# An antibody Fv against an Mrr domain protein

The target is a bacterial restriction endonuclease type IV Mrr domain-containing protein.

Target sequence: MSKHESWRTRQYWKEVGGLLIEEFYAVRRSDKNNTAGRHIDGVIVLGEKEQIAKSSVYDLQGKDIIVIQTKASRLGMYLMGQAFFSRELMKRFKPNSIRVVAICKQSDVEMEKLCAEHNIQVVVIPDK

Starting Fv, numbered sequentially along each chain: VH: QITLKESGPTLVKPTQTLTLTCTFSGFDGPPDLIVMSWIRQPPGKALEWLASILNEYYKFYNPSLKSRLTVTKDTSKNQVVLTMTNMDPVDTATYYCARLIKQAFAYWGQGTLVTVSS VL: DIQMTQSPSSLSTSVGDRVTITCRASQDIGYGLAWYQQKPGKAPKLLIYDADTLQSGVASRFSGSGSGTDFTFTISSLQPEDVATYFCQQNNADIATFGQGTKLEIK

Co-folded model of the target and the binder:
């Protein structure tokens, strides 16, 4: 996650609170099973004290979580796809609830409508 | 130096629609990140949360009142508007706007008393 | 909905005494609890969030503790200006609920 993406993710987290896990390691690499390792840009665990952790494995069972994908660009289908499938990947950890947030620099009217139809929250954070 | 101020009518007749405006200023972050909320308090009773809004796609309503409530936000004017339909004398309360930060209401307006009577 | 139950409903005590107010959530809310002070005719004031974190500008005699379902608010040494009603609050799943309040008076 770039400096411009990390900054935006943290701006959102400052409003929401809770534990922010940056670069959450959701899928472990396995050459035997032909599986690439996959990180989620951010996971907020609600009901936890405010703090930041990186690349942590955390017990998410029964927790209310926010899954975050961030781009320092206009809202587009690559970010939307990452957000959508990040929700599906996170179900394996059996949280109580999952909210999905796509953070971008600039929105798009048609893409934001599609996000809403698929329960993906769009958050716009312009450049400083 | 954040300020929040509620405005609107102080007297409403039963069955009428209440419209309240909250004007907020003095914040140092992007307006599009600010979650604003409406909370009411009948005289001598507990606080009751009504609604919260980030933007047009992300609004949350008290489930018991959802059919009567609409909240909108105009970030260009720094305003949040609450509309509550079919007012009844039991809805007499002080109505507050507040800013939600880290799951708590960190800043509150002074509140406005709305009386519902014939 | 998560119900918040406060105890006691009212309390009368002396200046300098330790005050304890409790709040119970109907289900596990982790540390997601806030405490407010409200004086007559005024809006609530946030004192504590995340169960035990003091809001900026709030006096150190105020404290909070607990997690899960059982929470405690404490005033270590009651001052005359602390006469008020105190409320707990949670915001789980973007739905906020408040305790019914505890009215604190001085003998």

All structures and binding effects described here are computed predictions, not measurements.

## Heavy CDR3 and light CDR1

The first mutant changes R to L at position 99 of the heavy chain, where the arginine forms a salt bridge with target E15. Predicted binding is greatly reduced, and the starting design remains the current lead. The model cannot place this mutant reliably, so its contacts are unknown. Leucine probably leaves the E15 carboxylate without a polar partner that it needs.

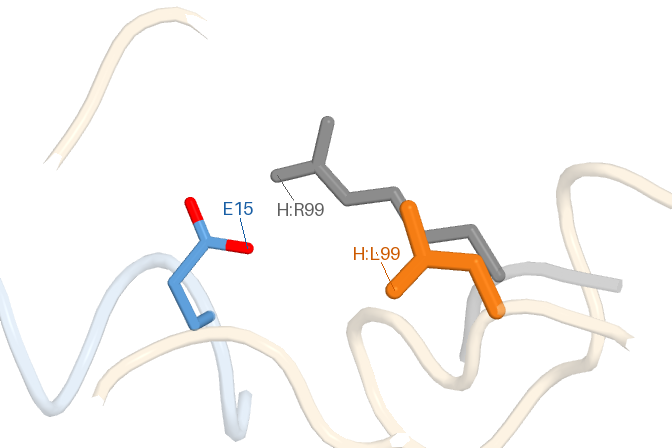
R to L at heavy position 99, with the old side chain in gray, the new one in orange and target E15 in blue. Dashes in these pictures mark polar contacts in a single prediction; the description keeps to bonds found in a majority of the models.

Light Y31 lies against target K49 and makes a backbone-to-backbone hydrogen bond with target G47. With Y to W at position 31, predicted binding is essentially unchanged, and the edit is not kept. Tryptophan preserves both contacts and also reaches target E48. Either ring seems able to cover the aliphatic part of the lysine.

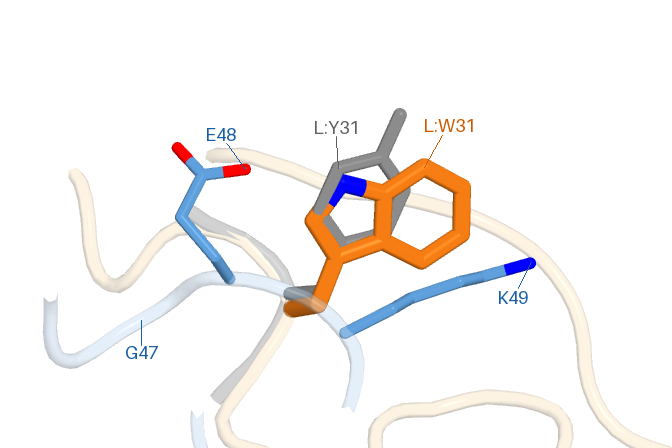
Y to W at light position 31, beside target G47, E48 and K49.

In the heavy chain, L to Y at position 100 replaces a residue that only grazes target E15. The calculation disfavors this mutant, so leucine stays. Tyrosine makes no better contact, and although heavy I101 now rests on E15, heavy Q103 loses its hydrogen bond to the backbone of target V16. The larger ring may shift the loop.

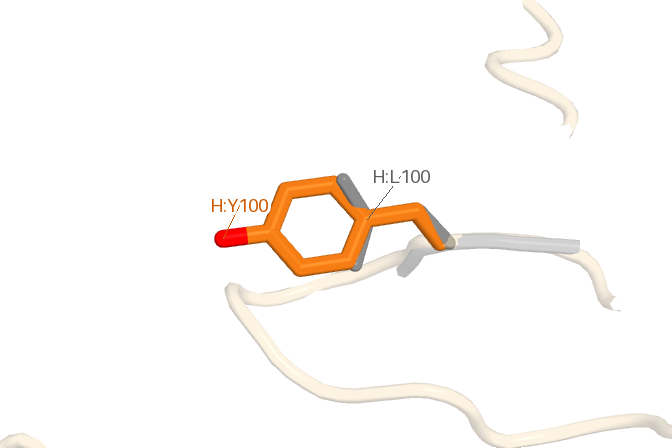
L to Y at heavy position 100, with no target residue near enough to be drawn.

The light-chain edit Y to N at position 31 removes the ring that lies on target K49. This mutant is expected to be a weaker binder and is set aside. Asparagine keeps the backbone bond but touches target G47 and E48 instead of K49, and light D50 loses its hydrogen bond to the backbone of target E50. Taken with the tryptophan result, this suggests that a large aromatic face against K49 matters.

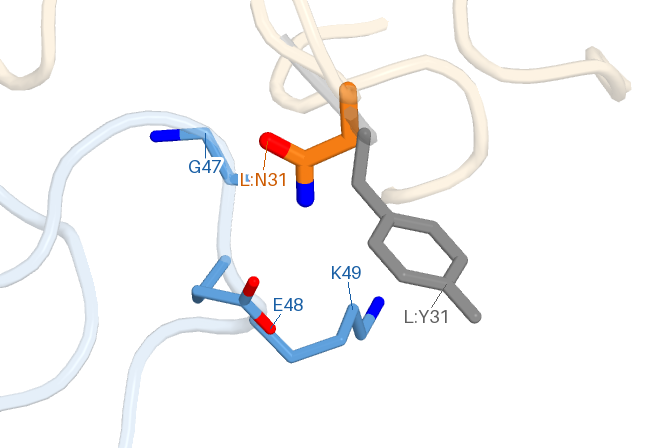
Y to N at light position 31, shown with target G47, E48 and K49.

## Around target V124, K63 and D64

Heavy D32 has only marginal contact with target V124. Changing D to G at position 32 improves predicted binding, and this mutant becomes the current lead. Glycine just brushes target V123 and V124, while heavy P30 comes to rest on target I125 and heavy Y58 leaves target I120. Removing a carboxylate beside a hydrophobic strand may help, as may glycine's backbone freedom.

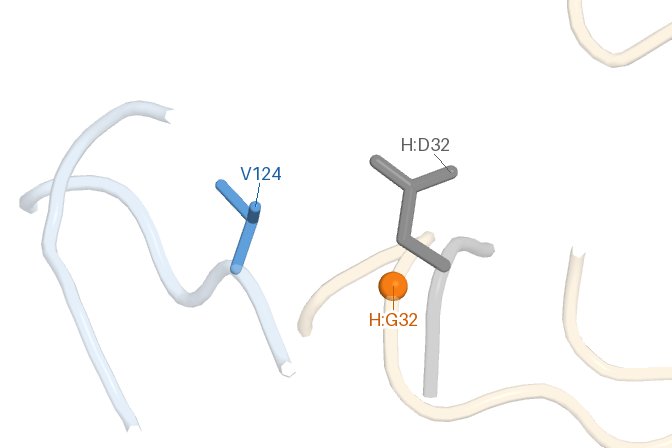
D to G at heavy position 32, near target V124.

The next edit is G to D at position 30 of the light chain, where glycine scarcely meets target G47. By the model, the mutant is far less likely to bind, and glycine is retained. Aspartate presses on G47 and forms a salt bridge with target K63, but it also sits near target E48. Repulsion between the acids, or crowding of the loop, probably outweighs the new ion pair.

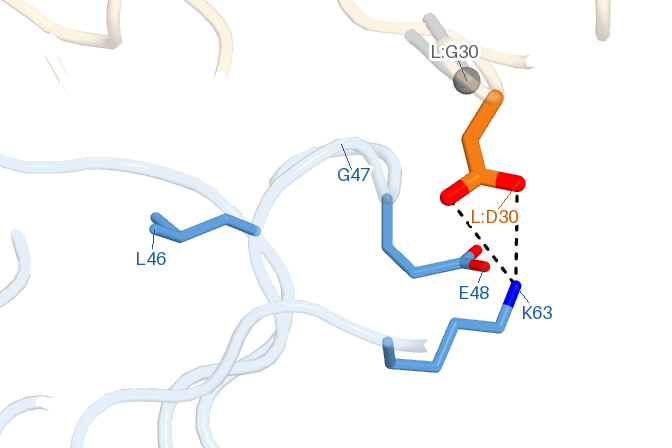
G to D at light position 30, among target L46, G47, E48 and K63.

Light N92 hardly reaches target D64. With N to R at position 92, predicted binding is greatly improved, and the edit joins heavy G32 in the current lead. Arginine forms a salt bridge with D64, and its added length and positive charge are the likely source of the gain.

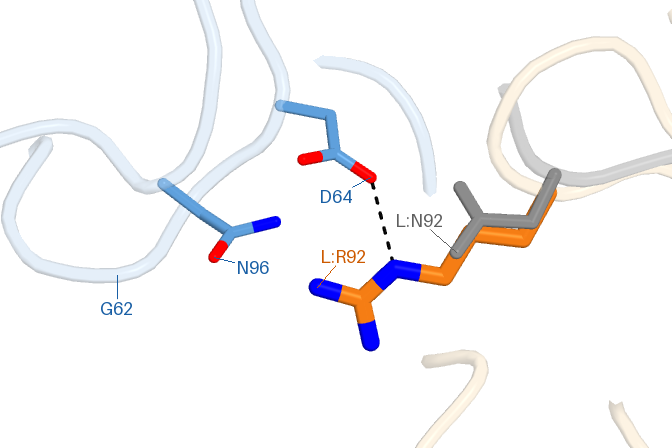
N to R at light position 92, with target G62, D64 and N96.

## The helix around target E15 and the loop around target K49

Heavy L33 nestles among target Q11, Y12, E15 and I125. The edit L to Y at position 33 leaves predicted binding about the same and is not adopted. Tyrosine holds on to Y12 and E15 but trades Q11 and I125 for target V16 and V123, apparently an even exchange of buried surface.

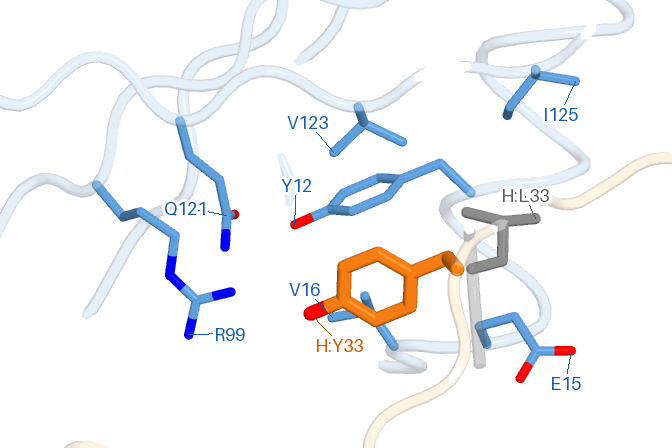
L to Y at heavy position 33, with target residues including Y12, E15, V16, V123 and I125.

The heavy-chain edit R to H at position 99 again replaces the salt-bridge partner of target E15. The calculation neither favors nor disfavors it, and arginine stays. Histidine hydrogen-bonds to E15, and heavy I101 settles against the same glutamate. A polar partner may therefore suffice, although leucine was tried in an earlier background, which makes the comparison imperfect.

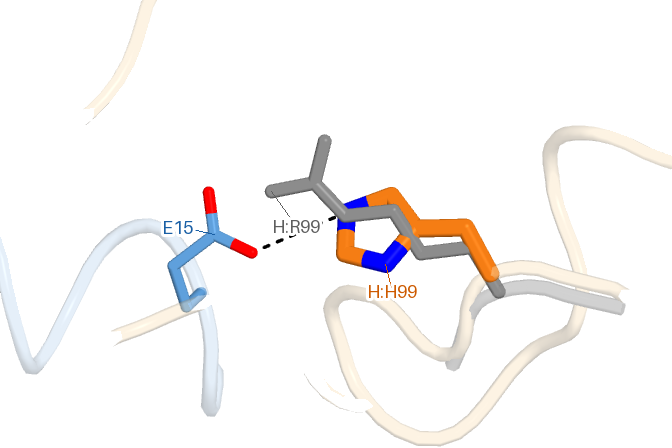
R to H at heavy position 99, facing target E15.

In the light-chain framework, Y to H at position 49 alters a residue that only skims target E50. Predicted binding is unchanged, and so is the current lead. Histidine makes equally little contact, which probably explains the indifference.

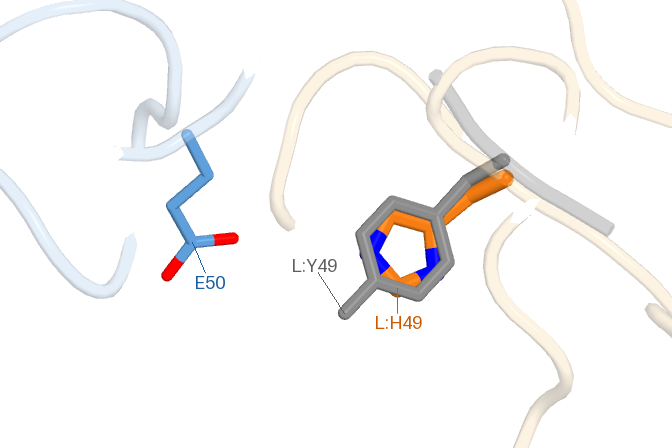
Y to H at light position 49, near target E50.

Light G32 is barely in contact with target G47. The mutant with G to L at position 32 is expected to bind about as well as the current lead and is not carried forward. Leucine lies against G47, and light D50 gains a salt bridge and a backbone hydrogen bond to target K49, while heavy K102 comes away from target G17. The contacts do not explain why these additions bring no net benefit.

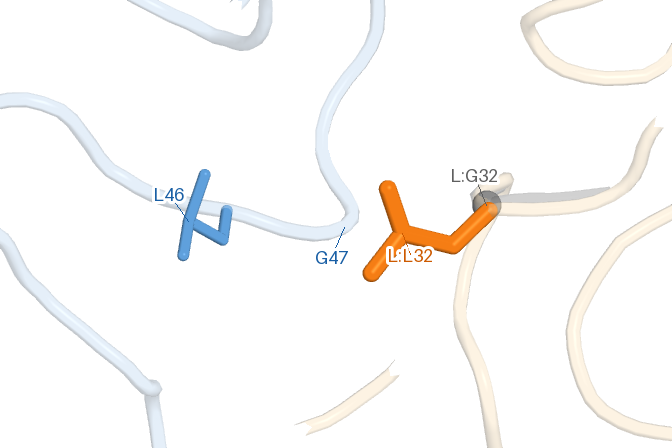
G to L at light position 32, beside target L46 and G47.

Changing I to A at position 101 of the heavy chain shortens a residue that lightly touches target K14 and E15. By the model, binding is about as likely as before, and isoleucine is kept. Alanine still grazes E15, and heavy K102 again loses target G17. The bulk of this side chain seems to contribute little.

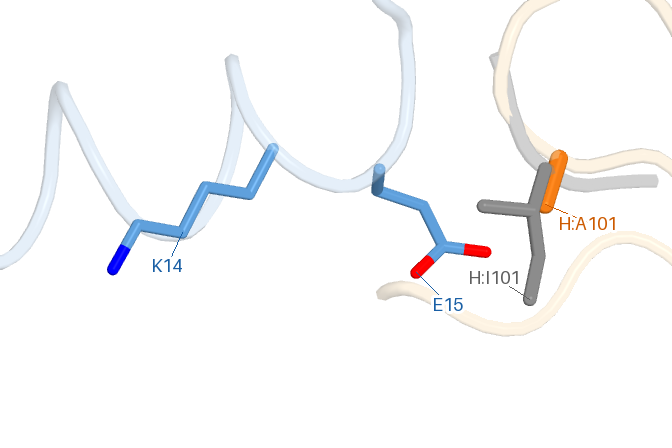
I to A at heavy position 101, with target K14 and E15.

## Heavy CDR2 and the strand around target Q121

In the current lead, heavy Y58 lies across target R99 and Q121 and hydrogen-bonds to that arginine. With Y to F at position 58, predicted binding is unchanged, and tyrosine remains. Phenylalanine covers the same residues without the hydrogen bond, so the hydroxyl appears dispensable.

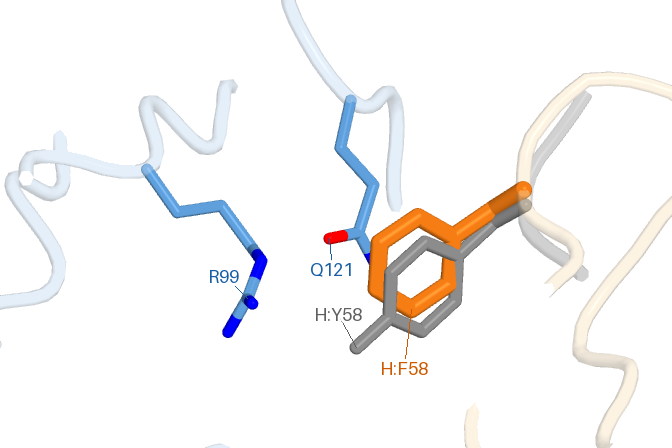
Y to F at heavy position 58, against target R99 and Q121.

The heavy-chain edit Y to N at position 58 takes the whole ring away from target R99 and Q121. The calculation shows no clear preference, and the current lead stands. Asparagine touches and hydrogen-bonds to Q121, and heavy N55 gains a hydrogen bond to the backbone of target V122. These polar contacts may compensate for the missing ring.

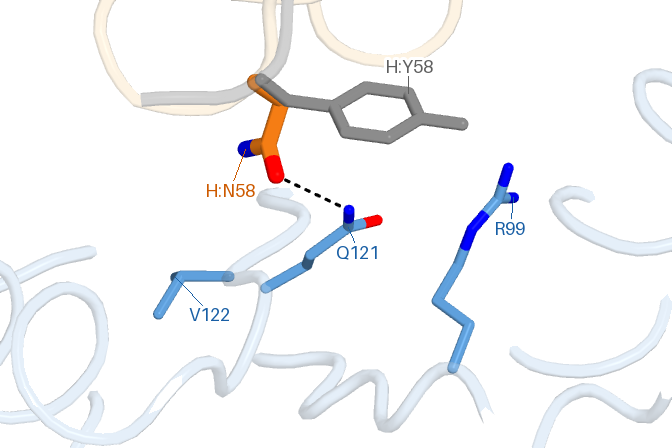
Y to N at heavy position 58, with target R99, Q121 and V122.

Heavy L54 makes only glancing contact with target Q121 and V123. The mutant with L to P at position 54 is expected to be a stronger binder and becomes the current lead. Proline sits against Q121, heavy N55 hydrogen-bonds to target E112 and the backbone of target V122, and heavy P30 reaches target P126. Heavy L33, Y57 and K102 lose contact with target Q11, A116 and G17, respectively. Proline restricts the backbone and may hold the loop in a shape that presents N55 to its partners.

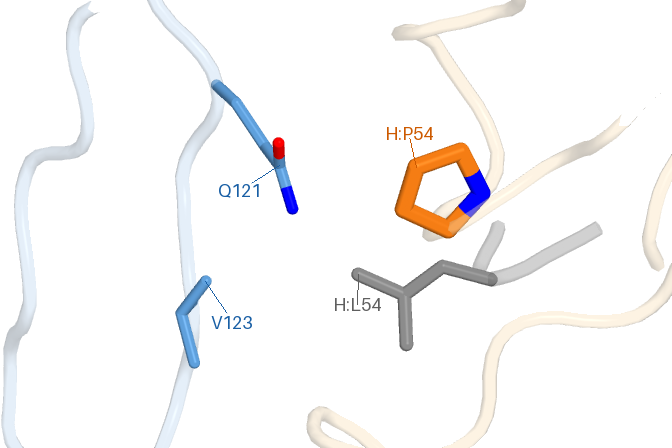
L to P at heavy position 54, beside target Q121 and V123.

## The interface as a whole

The best design combines D to G at heavy position 32, N to R at light position 92 and L to P at heavy position 54. Its predicted binding is greatly improved over the start, and its interface is modelled with confidence.

Final Fv: VH: QITLKESGPTLVKPTQTLTLTCTFSGFDGPPGLIVMSWIRQPPGKALEWLASIPNEYYKFYNPSLKSRLTVTKDTSKNQVVLTMTNMDPVDTATYYCARLIKQAFAYWGQGTLVTVSS VL: DIQMTQSPSSLSTSVGDRVTITCRASQDIGYGLAWYQQKPGKAPKLLIYDADTLQSGVASRFSGSGSGTDFTFTISSLQPEDVATYFCQQNRADIATFGQGTKLEIK

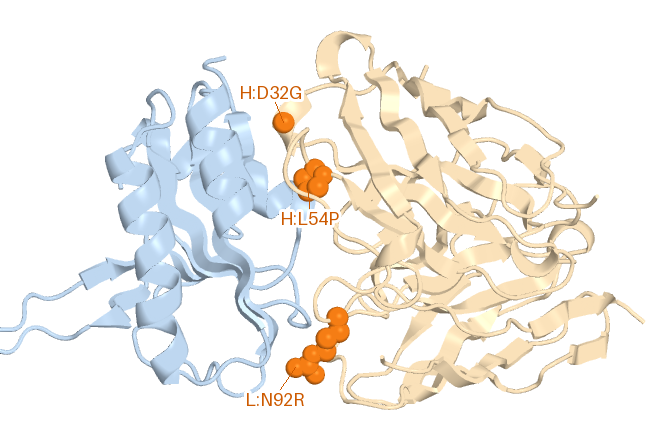
The whole final complex, with the target in pale blue, the binder in pale orange and side chains that differ from the start as orange spheres.

The predictions favor a binder that complements the target's charges. Light position 92 does well with a long, positive side chain for target D64, and heavy position 99 with a polar partner for target E15, either arginine or histidine. Heavy K102, light D52 and light D94 form further salt bridges with target E50, K49 and R99, respectively, though no mutant tests them.

The calculation also prefers an aromatic ring at light position 31, glycine at heavy position 32 and proline at heavy position 54, the latter two perhaps because they help neighboring residues meet the target from V122 to P126. It accepts leucine or tyrosine at heavy position 33 and tolerates the edits tried at heavy positions 58 and 101 and light positions 32 and 49.

The predictions argue against leucine at heavy position 99, tyrosine at heavy position 100, a small polar residue at light position 31, and aspartate at heavy position 32 or light position 30. At that last site, close to target E48, even a new salt bridge comes with a large loss in predicted binding.